Scientist: The target is bacterial large ribosomal subunit protein bL21: MYAIVKAGSTQQKVAVGDVIEIDQIATGVGESVTLPVVLVVDGENVSSTGLDKASVTAEVLGGTKGPKIIIQKYKNKTGYKKRQGHRQKYTQVKVTAINA

The starting antibody Fv, numbered sequentially along its heavy (H:) and light (L:) chains, is: VH: QVQLQQSGPRLVRPSQTLSLTCAISGDSVSARARSWSWIRQSPSRGLEWLGRTYYSSSWRNDYAVSVKSRITVNPDTSRNQFTLQLNSVTPEDTALYYCARLIKGYVEIYYDYWGQGTLVTVSS VL: QSALTQPASVSGSPGQSITISCTGTSSDPDLIDFVSWYQQHPDKAPKVLLYDVTSRASGVSSRFSGSKSGNTASLTISGLQAEDQADYHCSSVLNGKYWVFGGGTKLTVL

Predicted structure:
């Protein structure tokens, strides 16, 4: 069973246990949040109707992603200076339930 | 339909404990992606969030700094309700007290159901 | 004292547009990013109008709109009606834990 959720401008395929990143939200670490459902797939059953009863629940793992430089390669230092004023804010969540 | 029904005394003497109860119907106090708050309102301070309880692997609480030494918010799953206890009250605690549900959707994060309000007077 | 500051009162005539501001402190620049707005008529509990700065709650008229600029979120009511006379509260959360409300704004429809 998996769902397609839309959090922000993109859609993501999720299953229970997946860790995804979404645009920053106000909900704090350790709390549960519901994610907007586009459709749910359960074996060969695809549901795009009756989604008012469908839900995807996730647990917040981290507030903001922090500075982007943690993964950056230092070999290309000059290329990254032009982005110094831009901080992308994300929340990491773990999918805990998909209900159809 | 979700309903929050408040109960408790309307007059409390200084130095006593203010106790209010909020009974929940149409939802569970232990439901995920919710939290359950007490919010009070007075002419001098407007709306003031006091604290909340919520379930996330275990029961959690968060309390406003202004009252954290005197407040307890407890769930009661067997009666599907939650309570406010505010110790050592003074006349400054005179206010209209609300219980309220916070929903926690992706961006839908707001207080969607409120109790009817209980005007509590702290006076000798 | 609140982390969110609102004007005490605003007024407008029927058919006009009015704007109510909600200004956060400079110490938490994210505070304005999560503002919600509540309408409260006399002797009633608050009712949500907007959340996430710009999104309308279910059943809320498109006459209510939200925006932000700098450290200020704004509620705009267009086509002002007598029924809009109420108190208006902005709200947000500090550090994902501590909910805060502005001091409230009394709207008078002239």
């Amino acid at each position: 069973m998996y769902a397609i959720v839309k959090a922000g401008s993109t859609q993501q395929k999720v299953a229970v246990g997946d860790v995804i990143e979404i645009d920053q939200i106000a909900t704090g670490v350790g709390e549960s949040v519901t994610l907007p459902v586009v459709l749910v797939v359960d074996g060969e059953n695809v549901s795009s109707t009756g989604l008012d009863k469908a839900s995807v629940t996730a647990e917040v793992l981290g507030g903001t992603k922090g500075p982007k430089i943690i993964i950056q390669k230092y070999k290309n230092k000059t290329g990254y200076k032009k982005r110094q004023g831009h901080r992308q804010k994300y929340t990491q969540v773990k999918v805990t339930a998909i209900n159809a | 339909q979700v309903q929050l029904q408040q109960s408790g005394p309307r007059l409390v003497r200084p130095s006593q404990t203010l106790s209010l109860t909020c009974a929940i119907s149409g939802d569970s106090v232990s439901a995920r992606a919710r939290s359950w708050s007490w919010i009070r309102q007075s002419p001098s301070r407007g709306l003031e969030w006091l604290g909340r309880t919520y379930y996330s692997s275990s029961w959690r609480n968060d309390y406003a700094v202004s009252v954290k030494s005197r407040i307890t918010v407890n769930p009661d799953t067997s009666r599907n309700q939650f309570t406010l206890q505010l110790n050592s009250v003074t006349p400054e605690d005179t206010a209209l007290y609300y219980c309220a549900r916070l929903i926690k959707g992706y961006v839908e994060i707001y207080y969607d159901y409120w109790g009817q309000g209980t005007l509590v007077t702290v006076s000798s | 004292q609140s982390a969110l500051t609102q004007p005490a009162s605003v007024s407008g005539s029927p058919g006009q547009s009015i704007t109510i501001s909600c200004t956060g402190t400079s110490s938490d620049p994210d505070l304005i990013d999560f503002v919600s707005w509540y309408q409260q008529h006399p002797d009633k509990a608050p009712k949500v109008l907007l959340y996430d700065v710009t999104s309308r709650a279910s059943g809320v008229s498109s006459r209510f709109s939200g925006s932000k600029s700098g450290n200020t979120a704004s509620l705009t009511i267009s086509g002002l009606q007598a029924e809009d006379q109420a108190d208006y509260h902005c709200s947000s959360v500090l550090n994902g834990k501590y909910w805060v409300f502005g001091g409230g704004t009394k709207l008078t429809v002239l």

Colleague: All structures here, and all verdicts on binding, come from computation rather than measurement.

Scientist: What does H:isoleucine 109 to tryptophan do in CDR-H3?

Colleague: Predicted affinity decreases. The isoleucine rests against target Ala26. A much larger ring may not fit there, but this candidate cannot be placed reliably on the target, so that is only a guess.

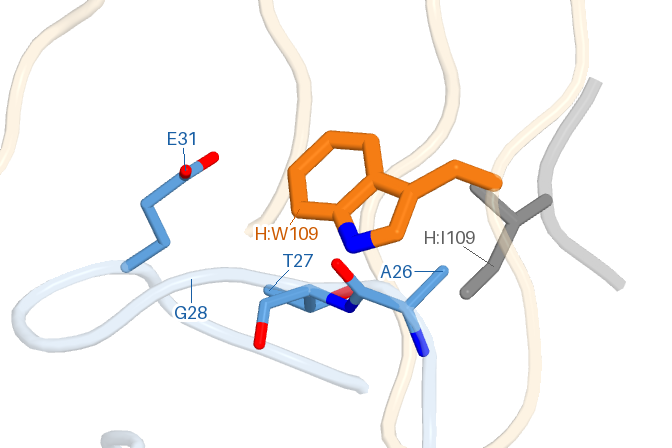
H:isoleucine 109 to tryptophan is overlaid on the earlier pose, with the old side chain gray, the new one orange, and target Ala26, Thr27, Gly28 and Glu31 blue. Here and below, any dashes link polar atoms that lie close in one sampled model; the text counts only contacts that most of the models share.

Scientist: And H:valine 107 to arginine, in the same loop?

Colleague: That ranks higher and becomes the running best. Valine has no lasting contact, whereas arginine hydrogen-bonds to the backbone of target Gln24. Its length and donor groups probably let it use a loop backbone that valine cannot engage.

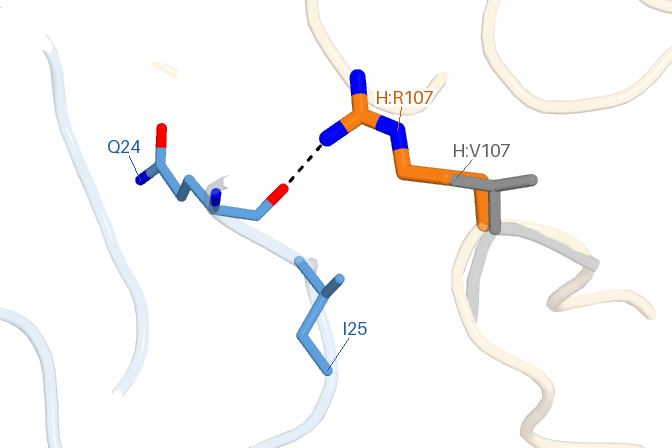
H:valine 107 to arginine is shown with target Gln24 and Ile25.

Scientist: What about combining H:arginine 32 to valine in CDR-H1 with H:isoleucine 109 to lysine and H:tyrosine 111 to phenylalanine in CDR-H3?

Colleague: The combination is expected to hurt. H:Val32 packs against target Thr57, where arginine only grazes Ser32 and Thr57. H:Lys109 keeps the target Ala26 contact and adds packing and a hydrogen bond with Thr27. Neither ring at H:111 steadily touches the target. These contacts do not explain the drop, and no single replacement can be blamed.

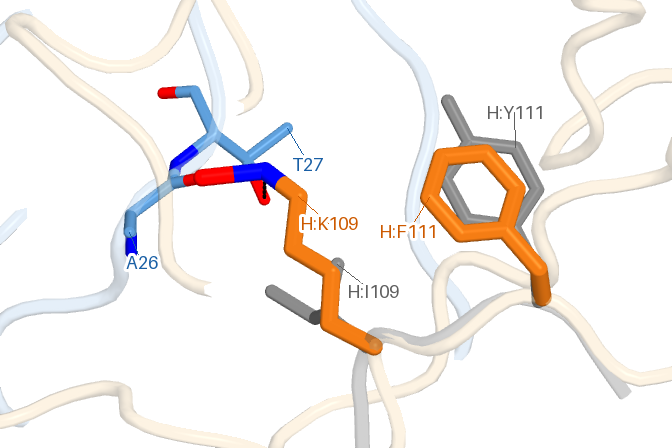
H:isoleucine 109 to lysine and H:tyrosine 111 to phenylalanine appear with target Ala26 and Thr27.

Scientist: How does H:serine 56 to tyrosine fare in CDR-H2?

Colleague: It ranks lower. Serine hydrogen-bonds to the backbone of target Gly30. Tyrosine instead lies against target Gly30, Ser32 and Glu59 and bonds to Glu59, while H:Arg60 picks up a bond to the Gly30 backbone. Despite the added contacts, a bulky ring seems poorly suited here.

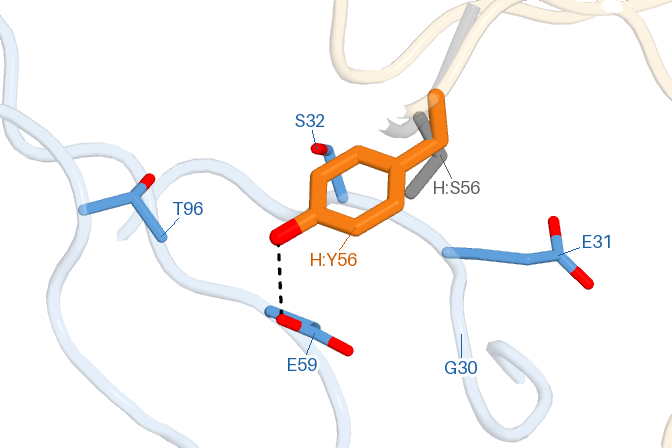
H:serine 56 to tyrosine is drawn with target Gly30, Ser32 and Glu59.

Scientist: What happens with H:tyrosine 106 to valine in CDR-H3?

Colleague: Predicted affinity decreases. Tyrosine nestles among target Ala7, Ile22, Ile25 and Pro36 and hydrogen-bonds to the Gly8 backbone. Valine retains the backbone pairing with target Thr34 and most packing partners, adding Leu35, but loses Ala7 and Gly8. This hydrophobic patch apparently rewards tyrosine's reach and polar tip.

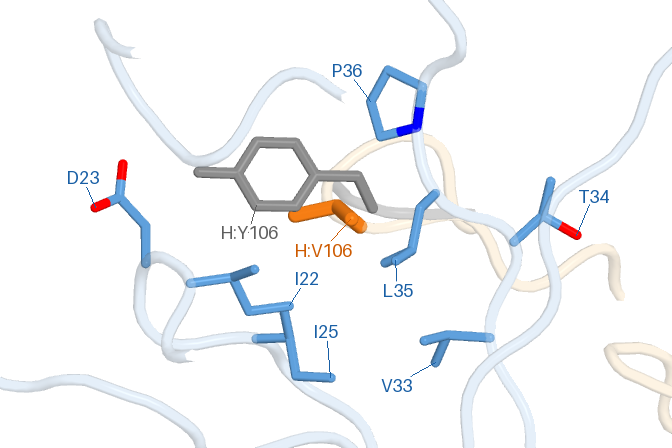
H:tyrosine 106 to valine is shown with target Ile22, Ile25, Thr34, Leu35 and Pro36.

Scientist: And H:lysine 104 to proline, also in CDR-H3?

Colleague: It is expected to hurt. Lysine makes a salt bridge with target Glu31 and a backbone-to-backbone hydrogen bond with Thr34. Proline loses both and only brushes that stretch, and H:Ala33 loses its packing against target Val33. Proline lacks an amide hydrogen and restricts the backbone, which may spoil pairing with the target strand.

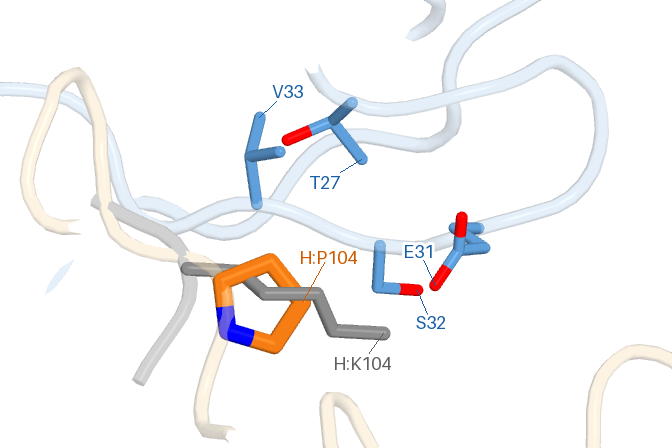
H:lysine 104 to proline appears with target Thr27, Glu31, Ser32 and Val33.

Scientist: What does H:arginine 52 to glutamine do in CDR-H2?

Colleague: The ranking is about the same, so arginine stays. Its salt bridge with target Glu31 dwindles to a faint contact, while H:Ser56 gains packing against that glutamate and H:Ser57 hydrogen-bonds to target Glu59. Either these compensate or the bridge contributes little.

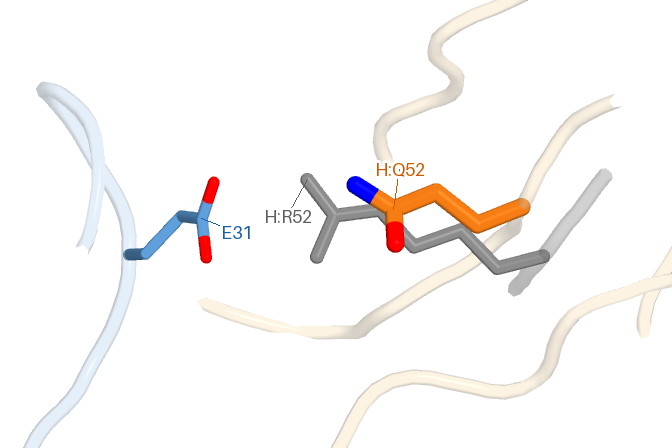
H:arginine 52 to glutamine is drawn with target Glu31.

Scientist: Suppose H:arginine 32 to valine comes with H:arginine 107 to tyrosine and H:tyrosine 110 to leucine, both in CDR-H3?

Colleague: That candidate ranks far lower, and has no trustworthy pose. In the running best, H:Arg32 touches the target lightly, H:Tyr110 has no stable contact, and H:Arg107 bonds to the target Gln24 backbone. Losing that bond or altering the loop's shape could matter, but the effects cannot be separated.

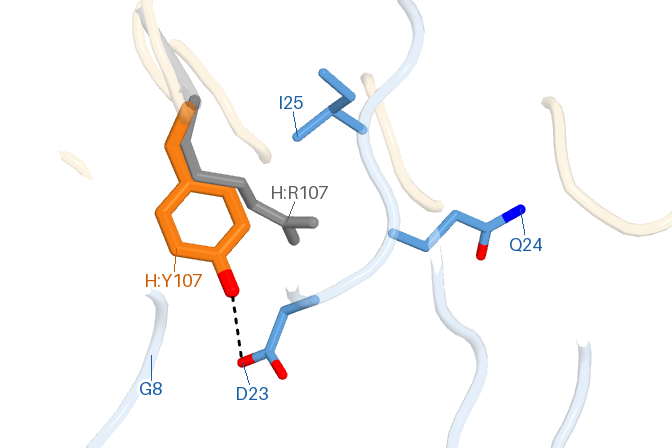
H:arginine 107 to tyrosine is shown with target Gly8, Asp23, Gln24 and Ile25.

Scientist: How about L:glycine 96 to alanine in CDR-L3?

Colleague: Predicted affinity increases, and L:Ala96 joins H:Arg107 in the running best. Glycine skims target Ala26, Gly28 and Glu31; alanine also skims Thr27, and H:Tyr106 gains packing against target Asp23. With so little change in direct contact, the benefit may come from alanine steadying the binder's loop.

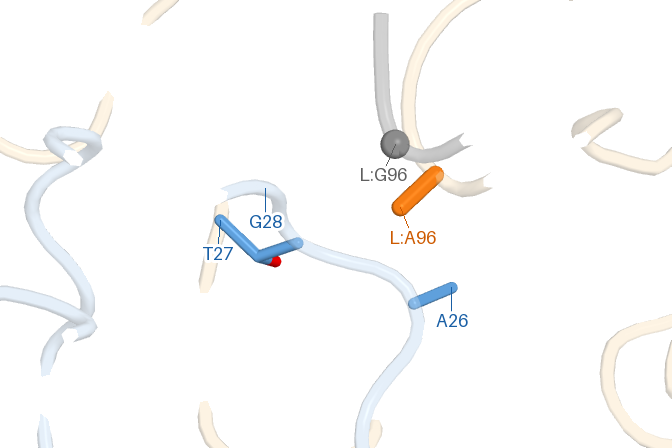
L:glycine 96 to alanine appears with target Ala26, Thr27 and Gly28.

Scientist: What comes of H:lysine 104 to serine?

Colleague: Predicted affinity holds about level, and lysine stays. Serine gives up the salt bridge to target Glu31 but preserves the backbone bond with Thr34. Set beside proline, this suggests that the backbone matters more here than the charge.

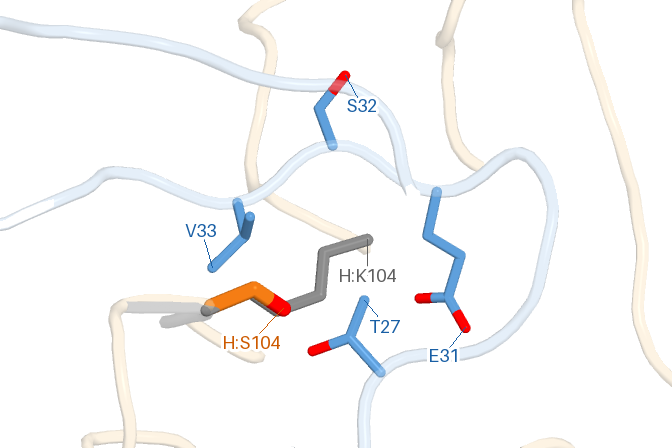
H:lysine 104 to serine is drawn with target Thr27, Glu31, Ser32 and Val33.

Scientist: And H:serine 56 to aspartate?

Colleague: It ranks about equal and is not adopted. The bond to target Gly30 gives way to packing against Glu31 and Ser32, with hydrogen bonds to the Ser32 backbone and side chain. Those gains may be offset by placing a negative charge beside target Glu31.

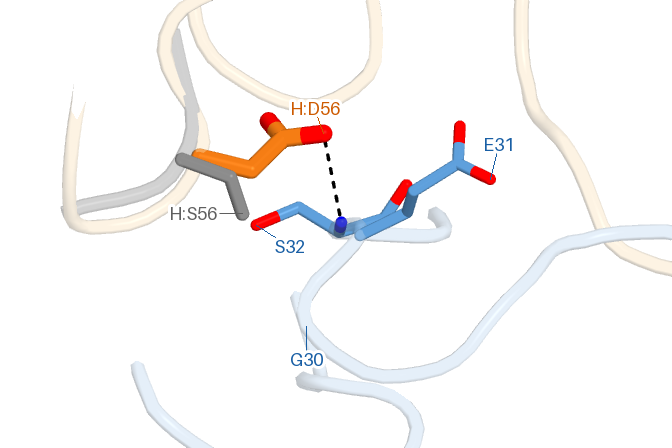
H:serine 56 to aspartate is shown with target Gly30, Glu31 and Ser32.

Scientist: What about H:serine 56 to phenylalanine?

Colleague: This replacement is expected to hurt. Like tyrosine, it lies against target Gly30, Ser32 and Glu59 and forfeits serine's bond to the Gly30 backbone. Both aromatics rank lower while aspartate is tolerated, suggesting a preference for small polar residues.

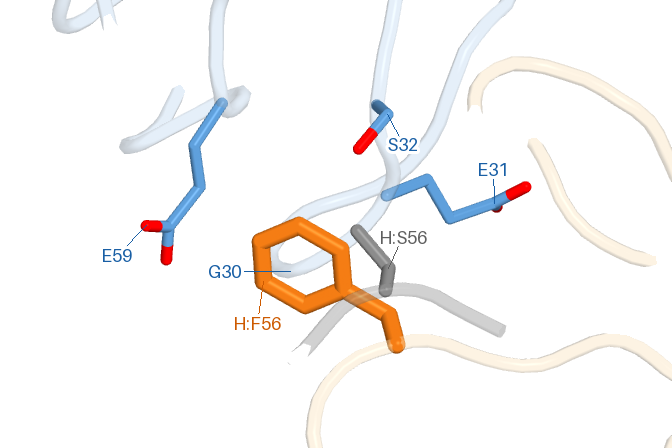
H:serine 56 to phenylalanine appears with target Gly30, Ser32 and Glu59.

Scientist: How does H:tyrosine 54 to arginine compare, in CDR-H2?

Colleague: There is little predicted change, so tyrosine stays. Both pack against target Glu31, and arginine forms no salt bridge despite its charge. H:Arg60 also loses its packing against target Gly30. A positive charge here seems to bring no net advantage.

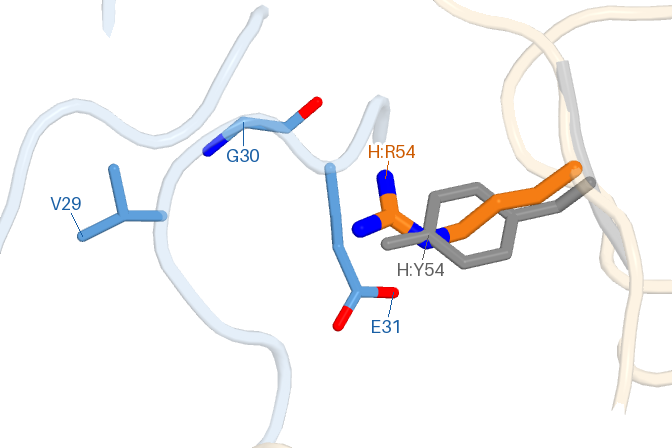
H:tyrosine 54 to arginine is drawn with target Val29, Gly30 and Glu31.

Scientist: What if H:arginine 32 to valine, H:tyrosine 54 to histidine and H:isoleucine 109 to threonine come together?

Colleague: They are expected to help, and all three enter the running best. H:Val32 keeps the packing arginine now has against target Ser32 and adds Thr57. H:His54 rests on target Glu31 as tyrosine does. H:Thr109 trades packing against target Ala26 for a light touch on Thr27. Valine may suit that strand surface, but it also appears in two lower-ranked candidates, so the credit belongs to the set.

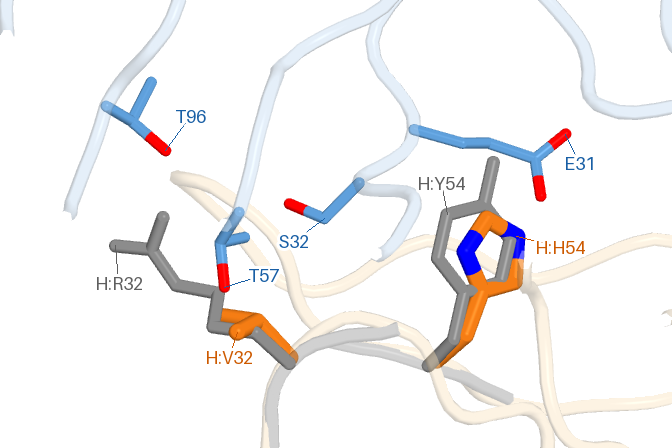
H:arginine 32 to valine and H:tyrosine 54 to histidine are shown with target Glu31, Ser32 and Thr57.

Scientist: And H:valine 32 to leucine?

Colleague: Predicted affinity is essentially unchanged, and valine stays. Both cover target Ser32 and Thr57, although with leucine H:Ser56 loses a hydrogen bond it makes to target Ser32 in the running best. Either aliphatic side chain appears acceptable.

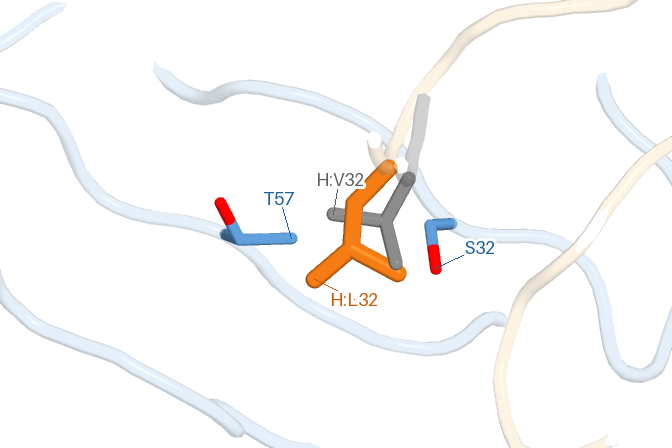
H:valine 32 to leucine appears with target Ser32 and Thr57.

Scientist: What of H:serine 35 to aspartate in CDR-H1, with H:histidine 54 to phenylalanine and H:arginine 60 to tyrosine in CDR-H2?

Colleague: The candidate ranks about level, leaving the running best in place. H:Asp35 puts a like charge near target Glu31, which serine only grazes, and H:Phe54 maintains packing against that glutamate. H:Tyr60 loses arginine's bond to the target Val29 backbone and its packing against Gly30. These changes look unfavorable, so the contacts do not explain the tie.

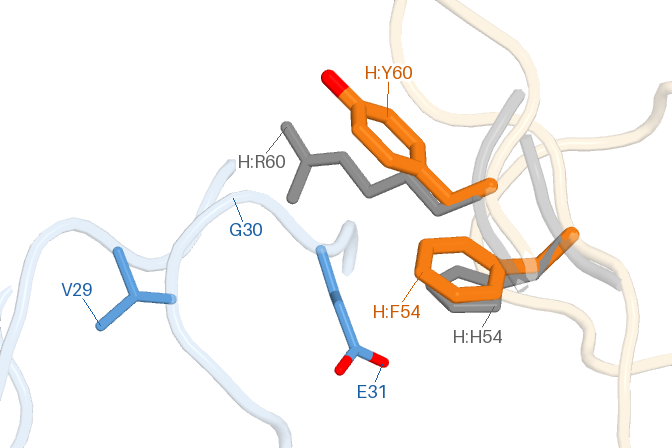
H:arginine 60 to tyrosine and H:histidine 54 to phenylalanine are drawn with target Val29, Gly30 and Glu31.

Scientist: What does L:phenylalanine 34 to glutamate do in CDR-L1?

Colleague: Predicted affinity decreases sharply. Phenylalanine lies across target Gln24, Ile25 and Ala26, whereas glutamate offers a hydrogen bond to the Ala26 backbone. That probably cannot repay the lost packing and the cost of partly burying a charge.

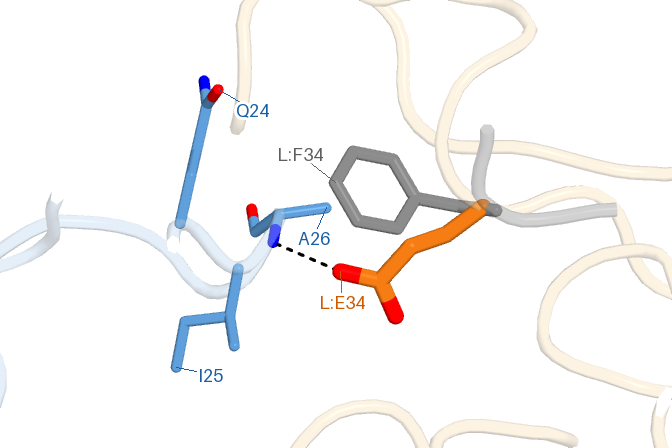
L:phenylalanine 34 to glutamate is shown with target Gln24, Ile25 and Ala26.

Scientist: Which candidate ranks highest overall?

Colleague: The one carrying H:Val32, H:His54, H:Arg107, H:Thr109 and L:Ala96. It ranks far above the start, and its interface is predicted with moderate confidence. Its sequence is: VH: QVQLQQSGPRLVRPSQTLSLTCAISGDSVSAVARSWSWIRQSPSRGLEWLGRTHYSSSWRNDYAVSVKSRITVNPDTSRNQFTLQLNSVTPEDTALYYCARLIKGYRETYYDYWGQGTLVTVSS VL: QSALTQPASVSGSPGQSITISCTGTSSDPDLIDFVSWYQQHPDKAPKVLLYDVTSRASGVSSRFSGSKSGNTASLTISGLQAEDQADYHCSSVLNAKYWVFGGGTKLTVL

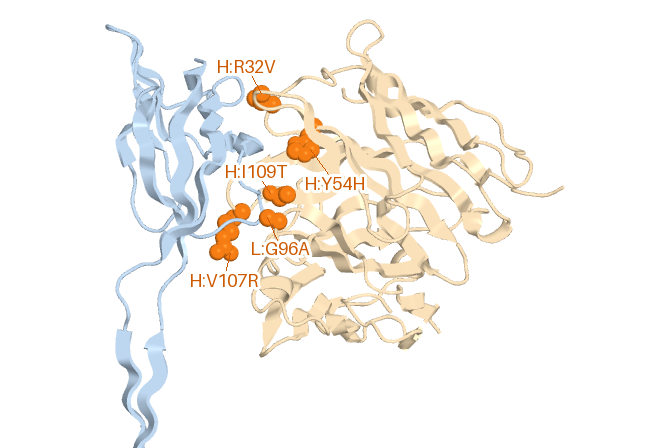
The whole final complex shows the target in pale blue and the binder in pale orange, with side chains that differ from the start as orange spheres.

Scientist: So what does this target want from a binder?

Colleague: The predictions favor two aromatic anchors: H:Tyr106 in the hydrophobic patch around target Ile22, Ile25 and Pro36, and L:Phe34 across the target loop from Gln24 to Ala26. They also favor hydrogen bonds to the target's backbone, with a long donor such as H:Arg107 reaching Gln24 and the backbones of H:104 and H:106 pairing with Thr34.

Around these, they prefer a small polar residue at H:56, alanine over glycine at L:96, and H:Val32, H:His54 and H:Thr109 as a set, with some latitude at H:32 and H:54. The salt bridges to target Glu31 each seem dispensable on their own, while the one from L:Asp30 to target Lys89 is untested. The replacements to avoid, by these predictions, are aromatics at H:56, tryptophan at H:109, proline at H:104, a short side chain such as valine at H:106 and, especially, glutamate at L:34.